# Substitutions in a nanobody designed against a bleomycin resistance protein

The target was a bleomycin resistance protein from Armatimonadota.

Target sequence: MANSQPIQNVFPQLRITDWSRAHRFYVEGLGFQVDWIHRFAPDMPVFAQVSREGRALFLTEHAGDCQVGGAAYIVLDNLDAFYQEVCQRGVTQPEPPEETPWGRREMTLKDPDGNTLRFAAPLETQ

Starting nanobody (numbered sequentially, like the target): QVQLVESGGGLVQAGGSLRLSCAASGRTFSIDVSGWFRQAPGKERESVAAILLIINYRHYADSVKGRFTISRDNSKNTVYLQMNSLKPEDTAVYYCAAGRLSRDDTDNPWDYWGQGTQVTVSS

The predicted pose of the binder on its target:
Amino acid sequence: MANSQPIQNVFPQLRITDWSRAHRFYVEGLGFQVDWIHRFAPDMPVFAQVSREGRALFLTEHAGDCQVGGAAYIVLDNLDAFYQEVCQRGVTQPEPPEETPWGRREMTLKDPDGNTLRFAAPLETQ
Amino acid sequence: QVQLVESGGGLVQAGGSLRLSCAASGRTFSIDVSGWFRQAPGKERESVAAILLIINYRHYADSVKGRFTISRDNSKNTVYLQMNSLKPEDTAVYYCAAGRLSRDDTDNPWDYWGQGTQVTVSS
């Protein structure tokens, strides 16, 4: 089998400006894992894939790929457990999950480059 | 193991074109990234182009962007470097390299290297 690549047909791609800072936020703070990381040469920009619960993102330092201030909407299996974990990790202090006007529980974070991450609980089925 | 064999080098006048090929054999299922490097006499080896094979993401050194194109043949374990608008400063030995992507920023992905092919661009 190849490296543990999630099966995902659409990947949000977010611009970052410093891999160490992004690593602290996404991996140490939010519990994402690094699936793979690539530098073209030691002093060149990073392109990486990170994931949590099978939800993968591309993070890129390359200015030509996309701009800072992007967004992604991510449904997690247990939003409340995620919130508690993020608080315990102590890297960022999110507001607690809240019910939106459309009836879905969500939690919003901004990364150090102004990218907005909205994490949501699964929809309940009747 | 993986073996890499370059071909397509040679002598060309400035403004001309060459296409380098890198054929991989052996345990090629372990290759996530492939690339081209070059080394001129008296200089350090430098990266030229790379392709992340899992998503077809391509990178180029600034000095060759717009003139060189890396590509691959999905069915043949072969990666190409199309070099257009060649300049005397492109003269170097060109090396194909390949390897695995890592989860660690500090790891060097370039596990396998070819023997190199000479490209000489006359003015």

All structures here were modeled, and the effects on binding are computed estimates that have not been tested in the lab.

## Round 1: p.Leu52Met

With p.Leu52Met in CDR2, computed binding was essentially unchanged. The binder's Leu52 had rested against target Trp36 and His38, and methionine kept both contacts while also reaching target Phe47. A flexible hydrophobic side chain seemed acceptable on this aromatic surface, but the extra reach brought no clear benefit. The starting design remained the parent, the best design so far and the basis for the next round.

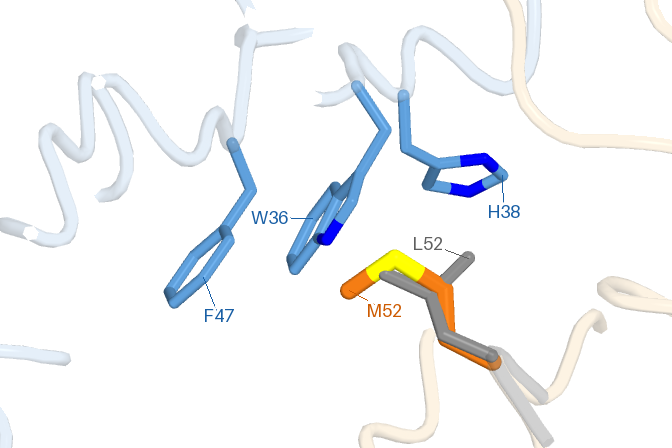
The p.Leu52Met substitution beside target Trp36, His38 and Phe47, with the old side chain in gray, the new one in orange and target residues in blue. The close-ups each come from a single predicted structure, whose polar contacts are dashed; the text counts only contacts that most of the models share.

## Round 2: p.Leu52Val, p.Ile54Leu, p.Leu101Pro and p.Ser102Thr

Combining p.Leu52Val and p.Ile54Leu in CDR2 with p.Leu101Pro and p.Ser102Thr in CDR3 was computed to be strongly unfavorable. The variant could not be placed reliably on the target.

In the parent, Leu52, Ile54 and Leu101 had all leaned on target Trp36, and Ser102 had made a backbone-to-backbone hydrogen bond with target Ile37. Valine shortens the reach at 52, and proline restricts the backbone right next to that bond. Either could have mattered, but their effects could not be separated. The parent was kept.

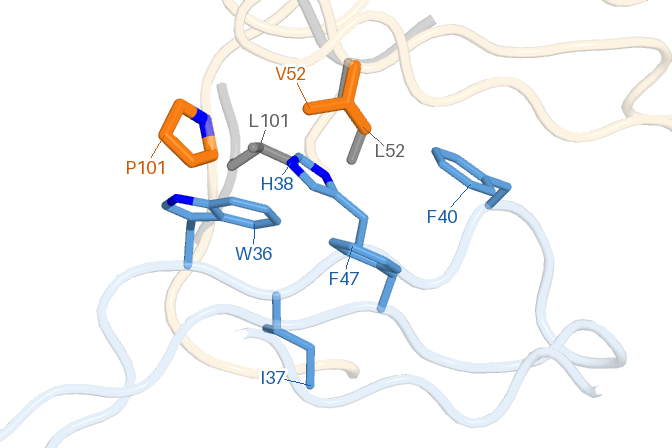
The p.Leu101Pro and p.Leu52Val substitutions with target Trp36, Ile37, His38, Phe40 and Phe47.

## Round 3: p.Tyr57Gly

Computed binding went down with p.Tyr57Gly in CDR2. The tyrosine had lain against target Phe47, His62 and Asp65 and had hydrogen-bonded to Asp65. Glycine, having no side chain, made no lasting contact.

A new contact between binder Val33 and target His38 did not make up the difference. Position 57 appeared to need a side chain long enough to reach this partly aromatic, partly acidic patch, and the substitution was dropped.

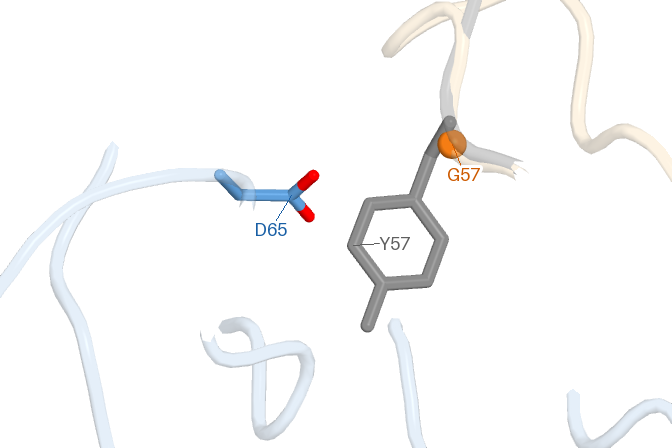
The p.Tyr57Gly substitution near target Asp65, with the old binder laid onto the new pose.

## Round 4: p.Tyr57Arg

The predicted effect of p.Tyr57Arg was positive. Arginine gave up tyrosine's contact with target His62, stayed against Phe47 and replaced the hydrogen bond to Asp65 with a salt bridge. Elsewhere, the binder's framework Ser47 gained a hydrogen bond to the backbone of target Phe40, and binder His59 picked up target His38.

Arginine probably suited the site because its long side chain can lie along an aromatic ring while presenting a positive charge to a carboxylate. This variant became the parent.

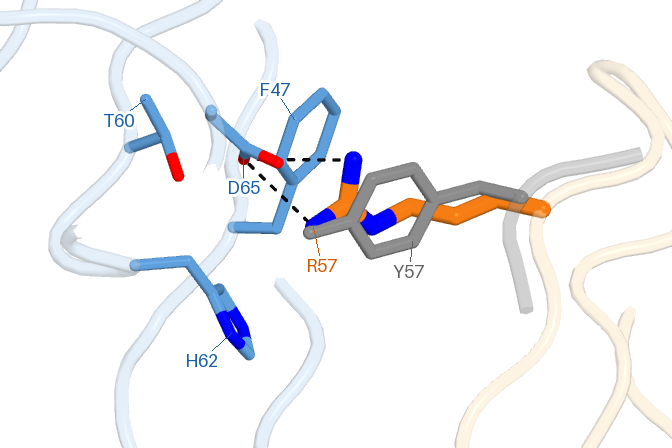
The p.Tyr57Arg substitution among target Phe47, Thr60, His62 and Asp65.

## Round 5: p.Thr28Leu, p.Phe29Leu, p.Leu52Ser and p.Arg57Gly

A variant carrying p.Thr28Leu and p.Phe29Leu in CDR1 and p.Leu52Ser and p.Arg57Gly in CDR2 was expected to reduce affinity sharply. No dependable binding pose emerged.

The CDR1 positions had contributed little contact: Thr28 had no persistent partner, and Phe29 only grazed target Ala2. The CDR2 changes were the likelier causes, since serine put a small polar group where leucine had covered target Trp36 and His38, and glycine removed the side chain that paired with target Asp65. None of these changes was retained.

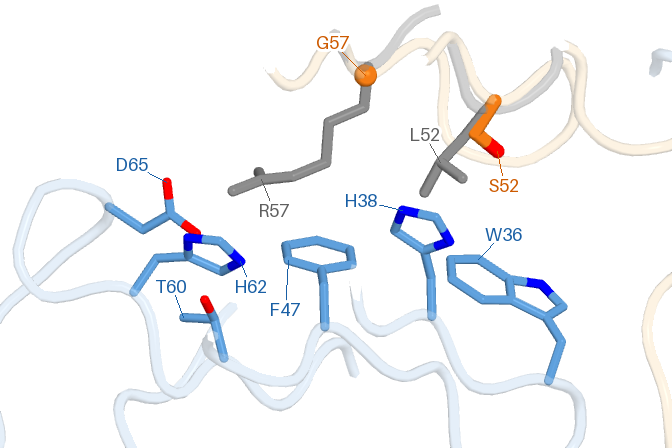
The p.Arg57Gly and p.Leu52Ser substitutions laid onto the parent's pose, with target Trp36, His38, Phe47, Thr60, His62 and Asp65.

## Round 6: p.Ile31Tyr, p.Ile55Leu, p.His59Thr and p.Leu101Pro

Together, p.Ile31Tyr, p.Ile55Leu, p.His59Thr and p.Leu101Pro sent computed binding far down. CDR1 position 31 stayed clear of the target with either residue. Leu55 kept target Phe47 and Phe58, and Pro101 kept target His38, but both lost Trp36. Thr59 held on to target Phe40 and traded His38 and His62 for Met44.

Binder Ser47 also lost its hydrogen bond, and Arg103 left target Val34. New contacts from Val33 to target His38 and from Arg57 to target His62, the latter including a hydrogen bond, did not compensate. Thinner coverage of Trp36 was one plausible contributor, and the parent stood.

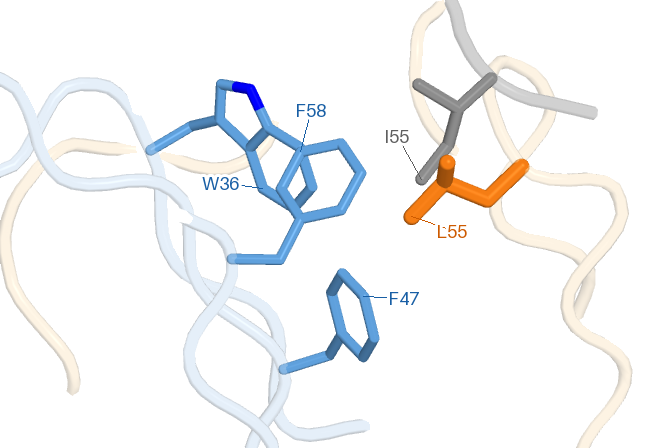
The p.Ile55Leu substitution against target Trp36, Phe47 and Phe58.

## Round 7: p.Ser102Tyr

On its own, p.Ser102Tyr in CDR3 was computed to be unfavorable. The hydrogen bond to target Ile37 survived, as might be expected of a bond between backbones, and the ring found no target partner.

The losses lay elsewhere: binder Ser47 no longer bonded to the target Phe40 backbone, and binder His59 left target His62. The contacts did not show how the tyrosine caused this. The parent kept its serine.

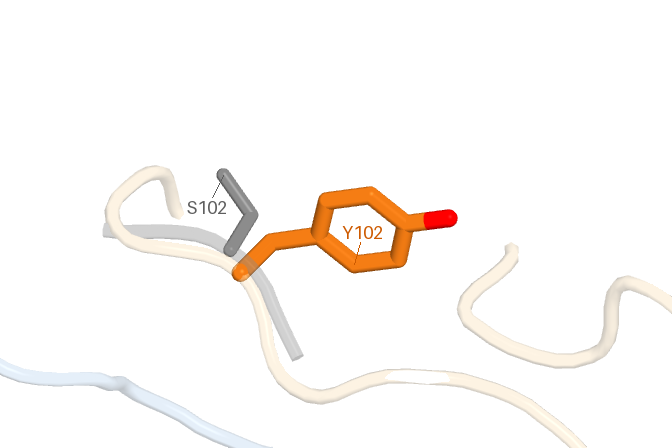
The p.Ser102Tyr substitution, with no target residue close enough to be drawn.

## Round 8: p.Thr28Ser, p.Ile55Thr, p.Leu101Phe and p.Asp104Glu

For p.Thr28Ser, p.Ile55Thr, p.Leu101Phe and p.Asp104Glu as a group, the predicted effect was negative. Position 28 remained out of contact, Phe101 met target Trp36 and His38 as leucine had, and position 104 still only brushed target Ile37. The clearest local change was at 55, where the smaller, more polar threonine kept target Phe47 but lost Trp36 and Phe58.

The pose also moved. Binder Leu52 reached target Phe47, Arg57 left that residue for Phe40 and a hydrogen bond to His62, and binder Ser47 lost Phe40 altogether. Poorer hydrophobic packing at 55 may have contributed, though it was not tested alone. The parent was unchanged.

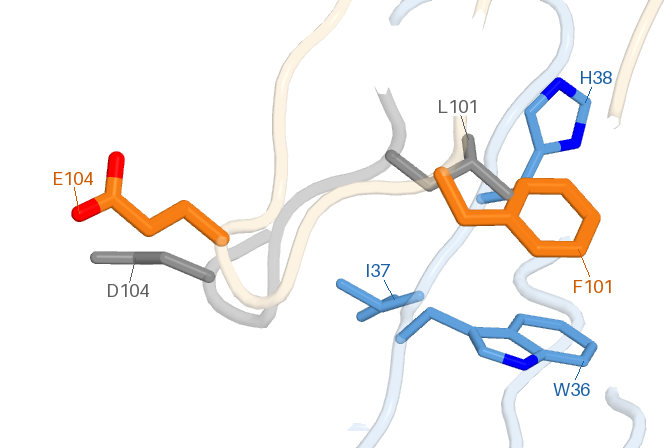
The p.Leu101Phe and p.Asp104Glu substitutions near target Trp36, Ile37 and His38.

## Round 9: p.Ser102Tyr, p.Arg103Pro, p.Asp104Glu and p.Pro109Tyr

The CDR3 combination of p.Ser102Tyr, p.Arg103Pro, p.Asp104Glu and p.Pro109Tyr was expected to enhance affinity. Tyr102 preserved the backbone bond to target Ile37, Pro103 sat against target Val34 as arginine had, and Glu104 stayed at the fringe of Ile37. Pro109 had made no lasting contact, whereas Tyr109 lay against target His38 and hydrogen-bonded to both that residue and the backbone of Arg39.

The binder settled into a shifted pose. Arg57 gained target Phe40 and His62, and His59 gained target Met44, while Ser47 lost Phe40 and Ile55 lost Trp36.

Tyr109 offered an attractive explanation, with a ring for packing and a hydroxyl for hydrogen bonding, but Pro103 might also have helped by stiffening the loop. Tyr102 had been unfavorable alone, so its presence here did not show that it helped. All four substitutions passed into the new parent.

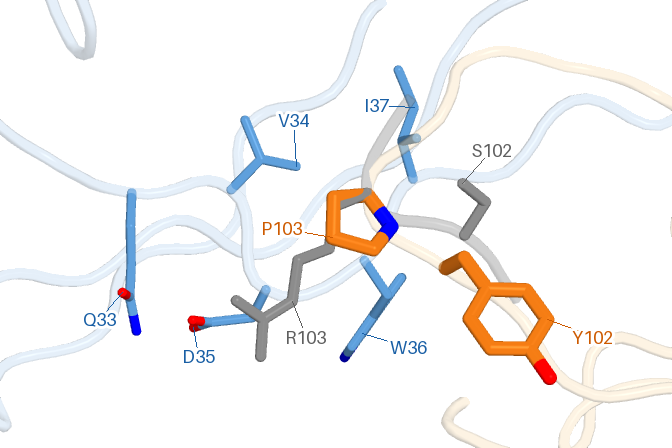
The p.Arg103Pro and p.Ser102Tyr substitutions alongside target Gln33, Val34, Asp35, Trp36 and Ile37.

## Round 10: p.Leu52Asp, p.Arg57His, p.Glu104Ala and p.Asp107Gly

Computed binding fell steeply with p.Leu52Asp, p.Arg57His, p.Glu104Ala and p.Asp107Gly, and the modeled complex was too uncertain to give contacts.

Aspartate put a charge where the parent's Leu52 had rested on target His38. Histidine, shorter than arginine and mostly neutral, was unlikely to preserve the salt bridge to target Asp65. Glycine removed the side chain of Asp107, which had lain against target Ala41 and Pro42, while Glu104 had little contact to lose. With several plausible causes, no single one could be blamed. The variant was set aside.

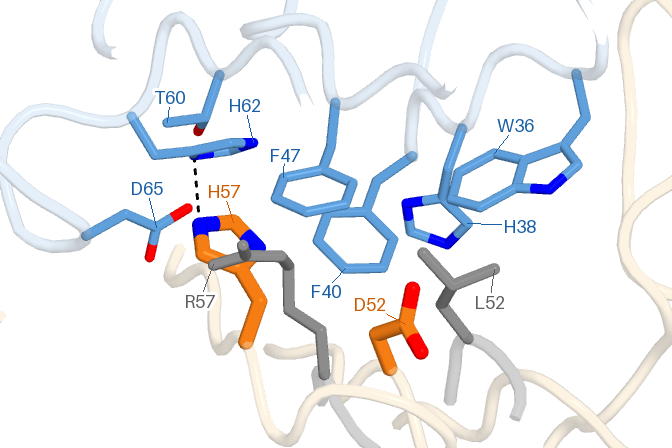
The p.Arg57His and p.Leu52Asp substitutions with target Trp36, His38, Phe40, Phe47, His62 and Asp65.

## Round 11: p.Ile51Pro, p.Ile55Pro, p.His59Asp and p.Leu101Tyr

The predicted effect of p.Ile51Pro, p.Ile55Pro, p.His59Asp and p.Leu101Tyr was strongly negative. This variant had no trustworthy pose either.

In the parent, Ile51 had only skimmed target Phe40, but Ile55 had covered Phe47 and Phe58, His59 had met Phe40 and Met44, and Leu101 had met Trp36 and His38. The prolines may have distorted CDR2, and aspartate at 59 would have faced a nonpolar patch. The part played by Tyr101 was unclear, and the parent stayed in place.

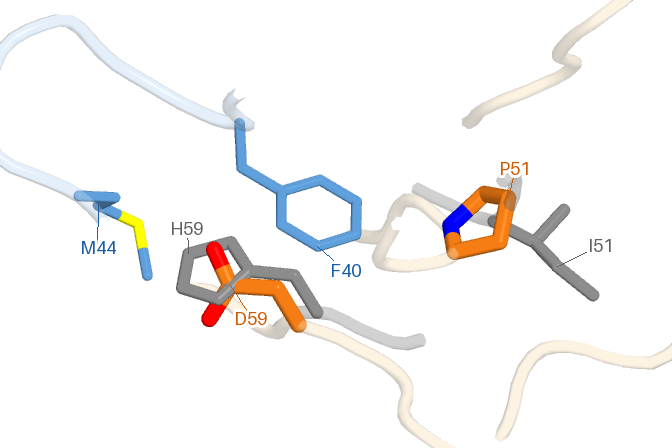
The p.His59Asp and p.Ile51Pro substitutions laid onto the parent's pose, near target Phe40 and Met44.

## Round 12: p.Ile51Met, p.Arg57Ser, p.Arg58Tyr and p.Pro103Leu

Making p.Ile51Met, p.Arg57Ser, p.Arg58Tyr and p.Pro103Leu at once was computed to be highly unfavorable. Met51 remained marginal to target Phe40, and position 58 lost its faint contact there. Ser57 gave up the Asp65 salt bridge and His62, and merely grazed Phe40. Leu103 traded proline's firm contact with target Val34 for glancing ones from Val34 to Ile37.

Binder Tyr109 lost its hydrogen bonds, though it now leaned on target Arg39, and Asp107 left target Pro42. Added contacts from Val33 to target His38 and from Leu52 to target Trp36 did not offset this. Polar anchors in both CDR2 and CDR3 were gone, which probably explained much of the drop. Nothing was carried forward.

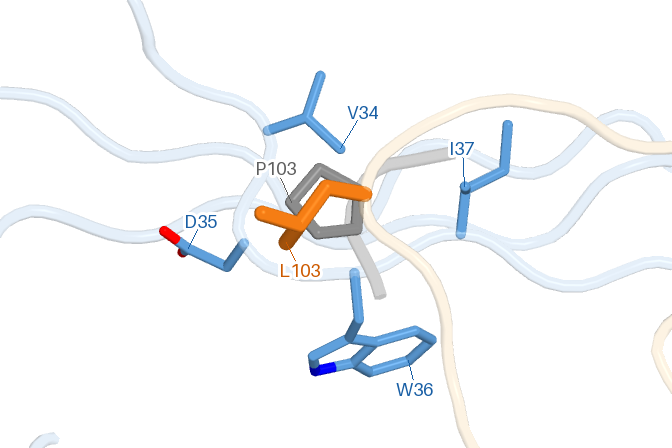
The p.Pro103Leu substitution beside target Val34, Asp35, Trp36 and Ile37.

## Round 13: p.Ile54Phe

The single CDR2 substitution p.Ile54Phe was expected to reduce affinity. Phenylalanine kept isoleucine's contact with target Trp36 and added Pro6. Binder Ser47, Leu52 and His59 also regained target Phe40, Trp36 and His38, respectively.

In exchange, Arg57 came away from target Phe40 and His62, and His59 from target Met44. The larger ring may have nudged CDR2 into a less favorable seating despite the added contacts. The parent retained Ile54.

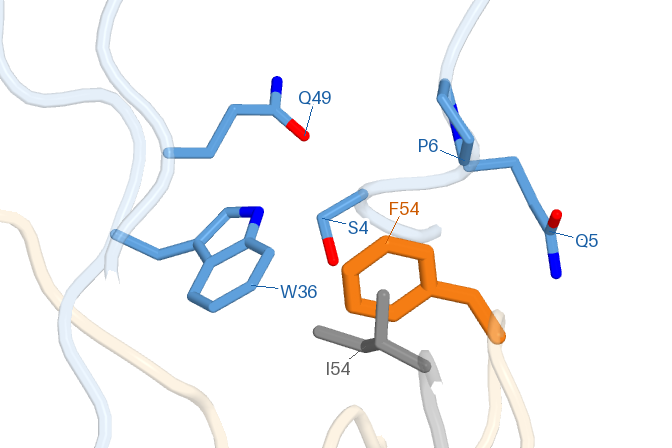
The p.Ile54Phe substitution with target Ser4, Gln5, Pro6, Trp36 and Gln49.

## Round 14: p.Leu52Ile

Computed binding declined with p.Leu52Ile. Both isomers touched target His38, so the local contact did not explain the result.

The surroundings changed much as in the previous round. Binder Ser47, Ile55 and His59 gained target Phe40, Trp36 and His38, respectively, while Arg57 lost Phe40 and His62 and His59 lost Met44. Since methionine had been tolerated at 52 in an earlier parent, branching close to the backbone may have been the difficulty. Leucine stayed.

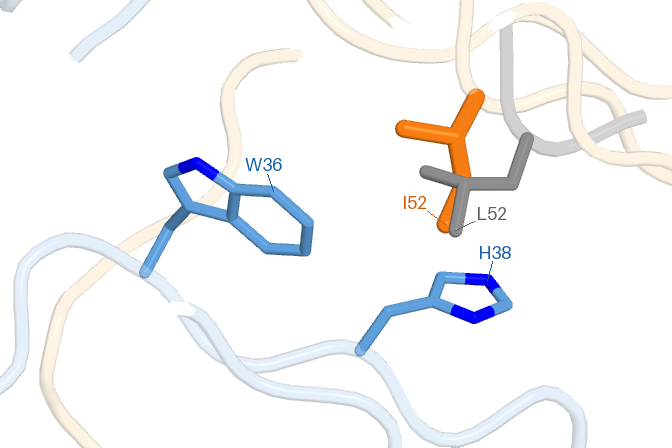
The p.Leu52Ile substitution next to target Trp36 and His38.

## Round 15: p.Ile54Val, p.Arg100Ile, p.Thr106Lys and p.Tyr109Gly

The set p.Ile54Val, p.Arg100Ile, p.Thr106Lys and p.Tyr109Gly had a negative predicted effect. Val54 kept target Trp36 and added Pro6, position 100 stayed out of contact, and Lys106 lost threonine's slight contact with target Arg39.

Gly109 lost everything tyrosine had provided, both the packing against target His38 and the hydrogen bonds to His38 and the Arg39 backbone. This supported a role for Tyr109 without isolating it. The parent was retained.

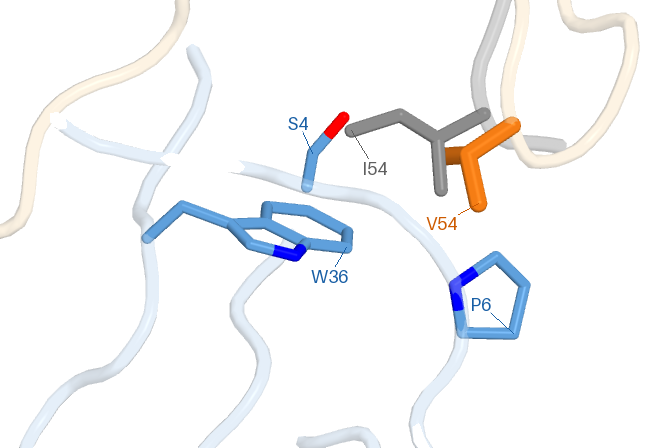
The p.Ile54Val substitution near target Ser4, Pro6 and Trp36.

## The final design and the target's preferences

The best design was the one from round 9, carrying p.Tyr57Arg, p.Ser102Tyr, p.Arg103Pro, p.Asp104Glu and p.Pro109Tyr. Its computed binding was far above that of the starting nanobody, and its interface was modeled with confidence.

Final sequence: QVQLVESGGGLVQAGGSLRLSCAASGRTFSIDVSGWFRQAPGKERESVAAILLIINRRHYADSVKGRFTISRDNSKNTVYLQMNSLKPEDTAVYYCAAGRLYPEDTDNYWDYWGQGTQVTVSS

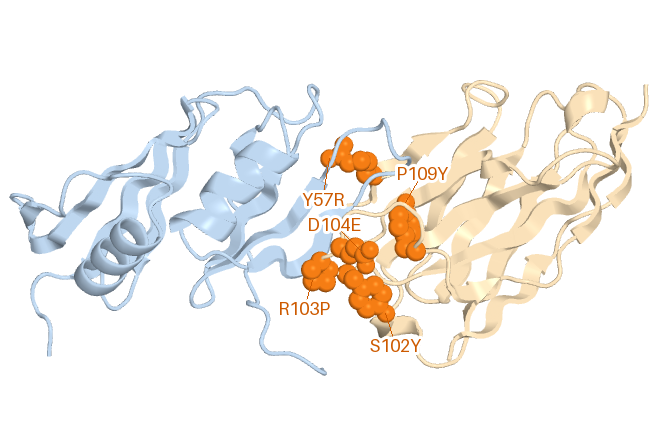
The whole final complex, with the target in pale blue, the binder in pale orange and side chains that differ from the start as orange spheres.

The predictions favored hydrophobic side chains over the target's aromatic surface. Binder Leu52, Ile54 and Leu101 covered target Trp36 and His38 between them, Ile55 covered Phe47 and Phe58, and Ala50 met Phe40, with His59 spanning Phe40 and Met44. Shape seemed to matter as well as hydrophobicity, since isoleucine at 52 and phenylalanine at 54 each lowered computed binding.

Around that surface, the models favored well-placed polar partners. The clearest was a long, positive side chain at binder position 57, with arginine pairing with target Asp65. In CDR3, Asp105 formed a salt bridge with target Arg39, and the backbone at 102 bonded to target Ile37. Tyr109 engaged target His38 and the Arg39 backbone, Pro103 lay against Val34, and Asp107 lay against Ala41 and Pro42. These CDR3 features were supported as a set, without individual tests of their benefit.

The predictions argued against stripping the side chain from position 57. Less directly, because these changes came in combinations, they argued against small polar or acidic residues at 52, 55 and 59, proline at 51, 55 or 101, and glycine at 109. They favored keeping the salt bridges, hydrogen bonds and hydrophobic fit together over adding contacts at their expense.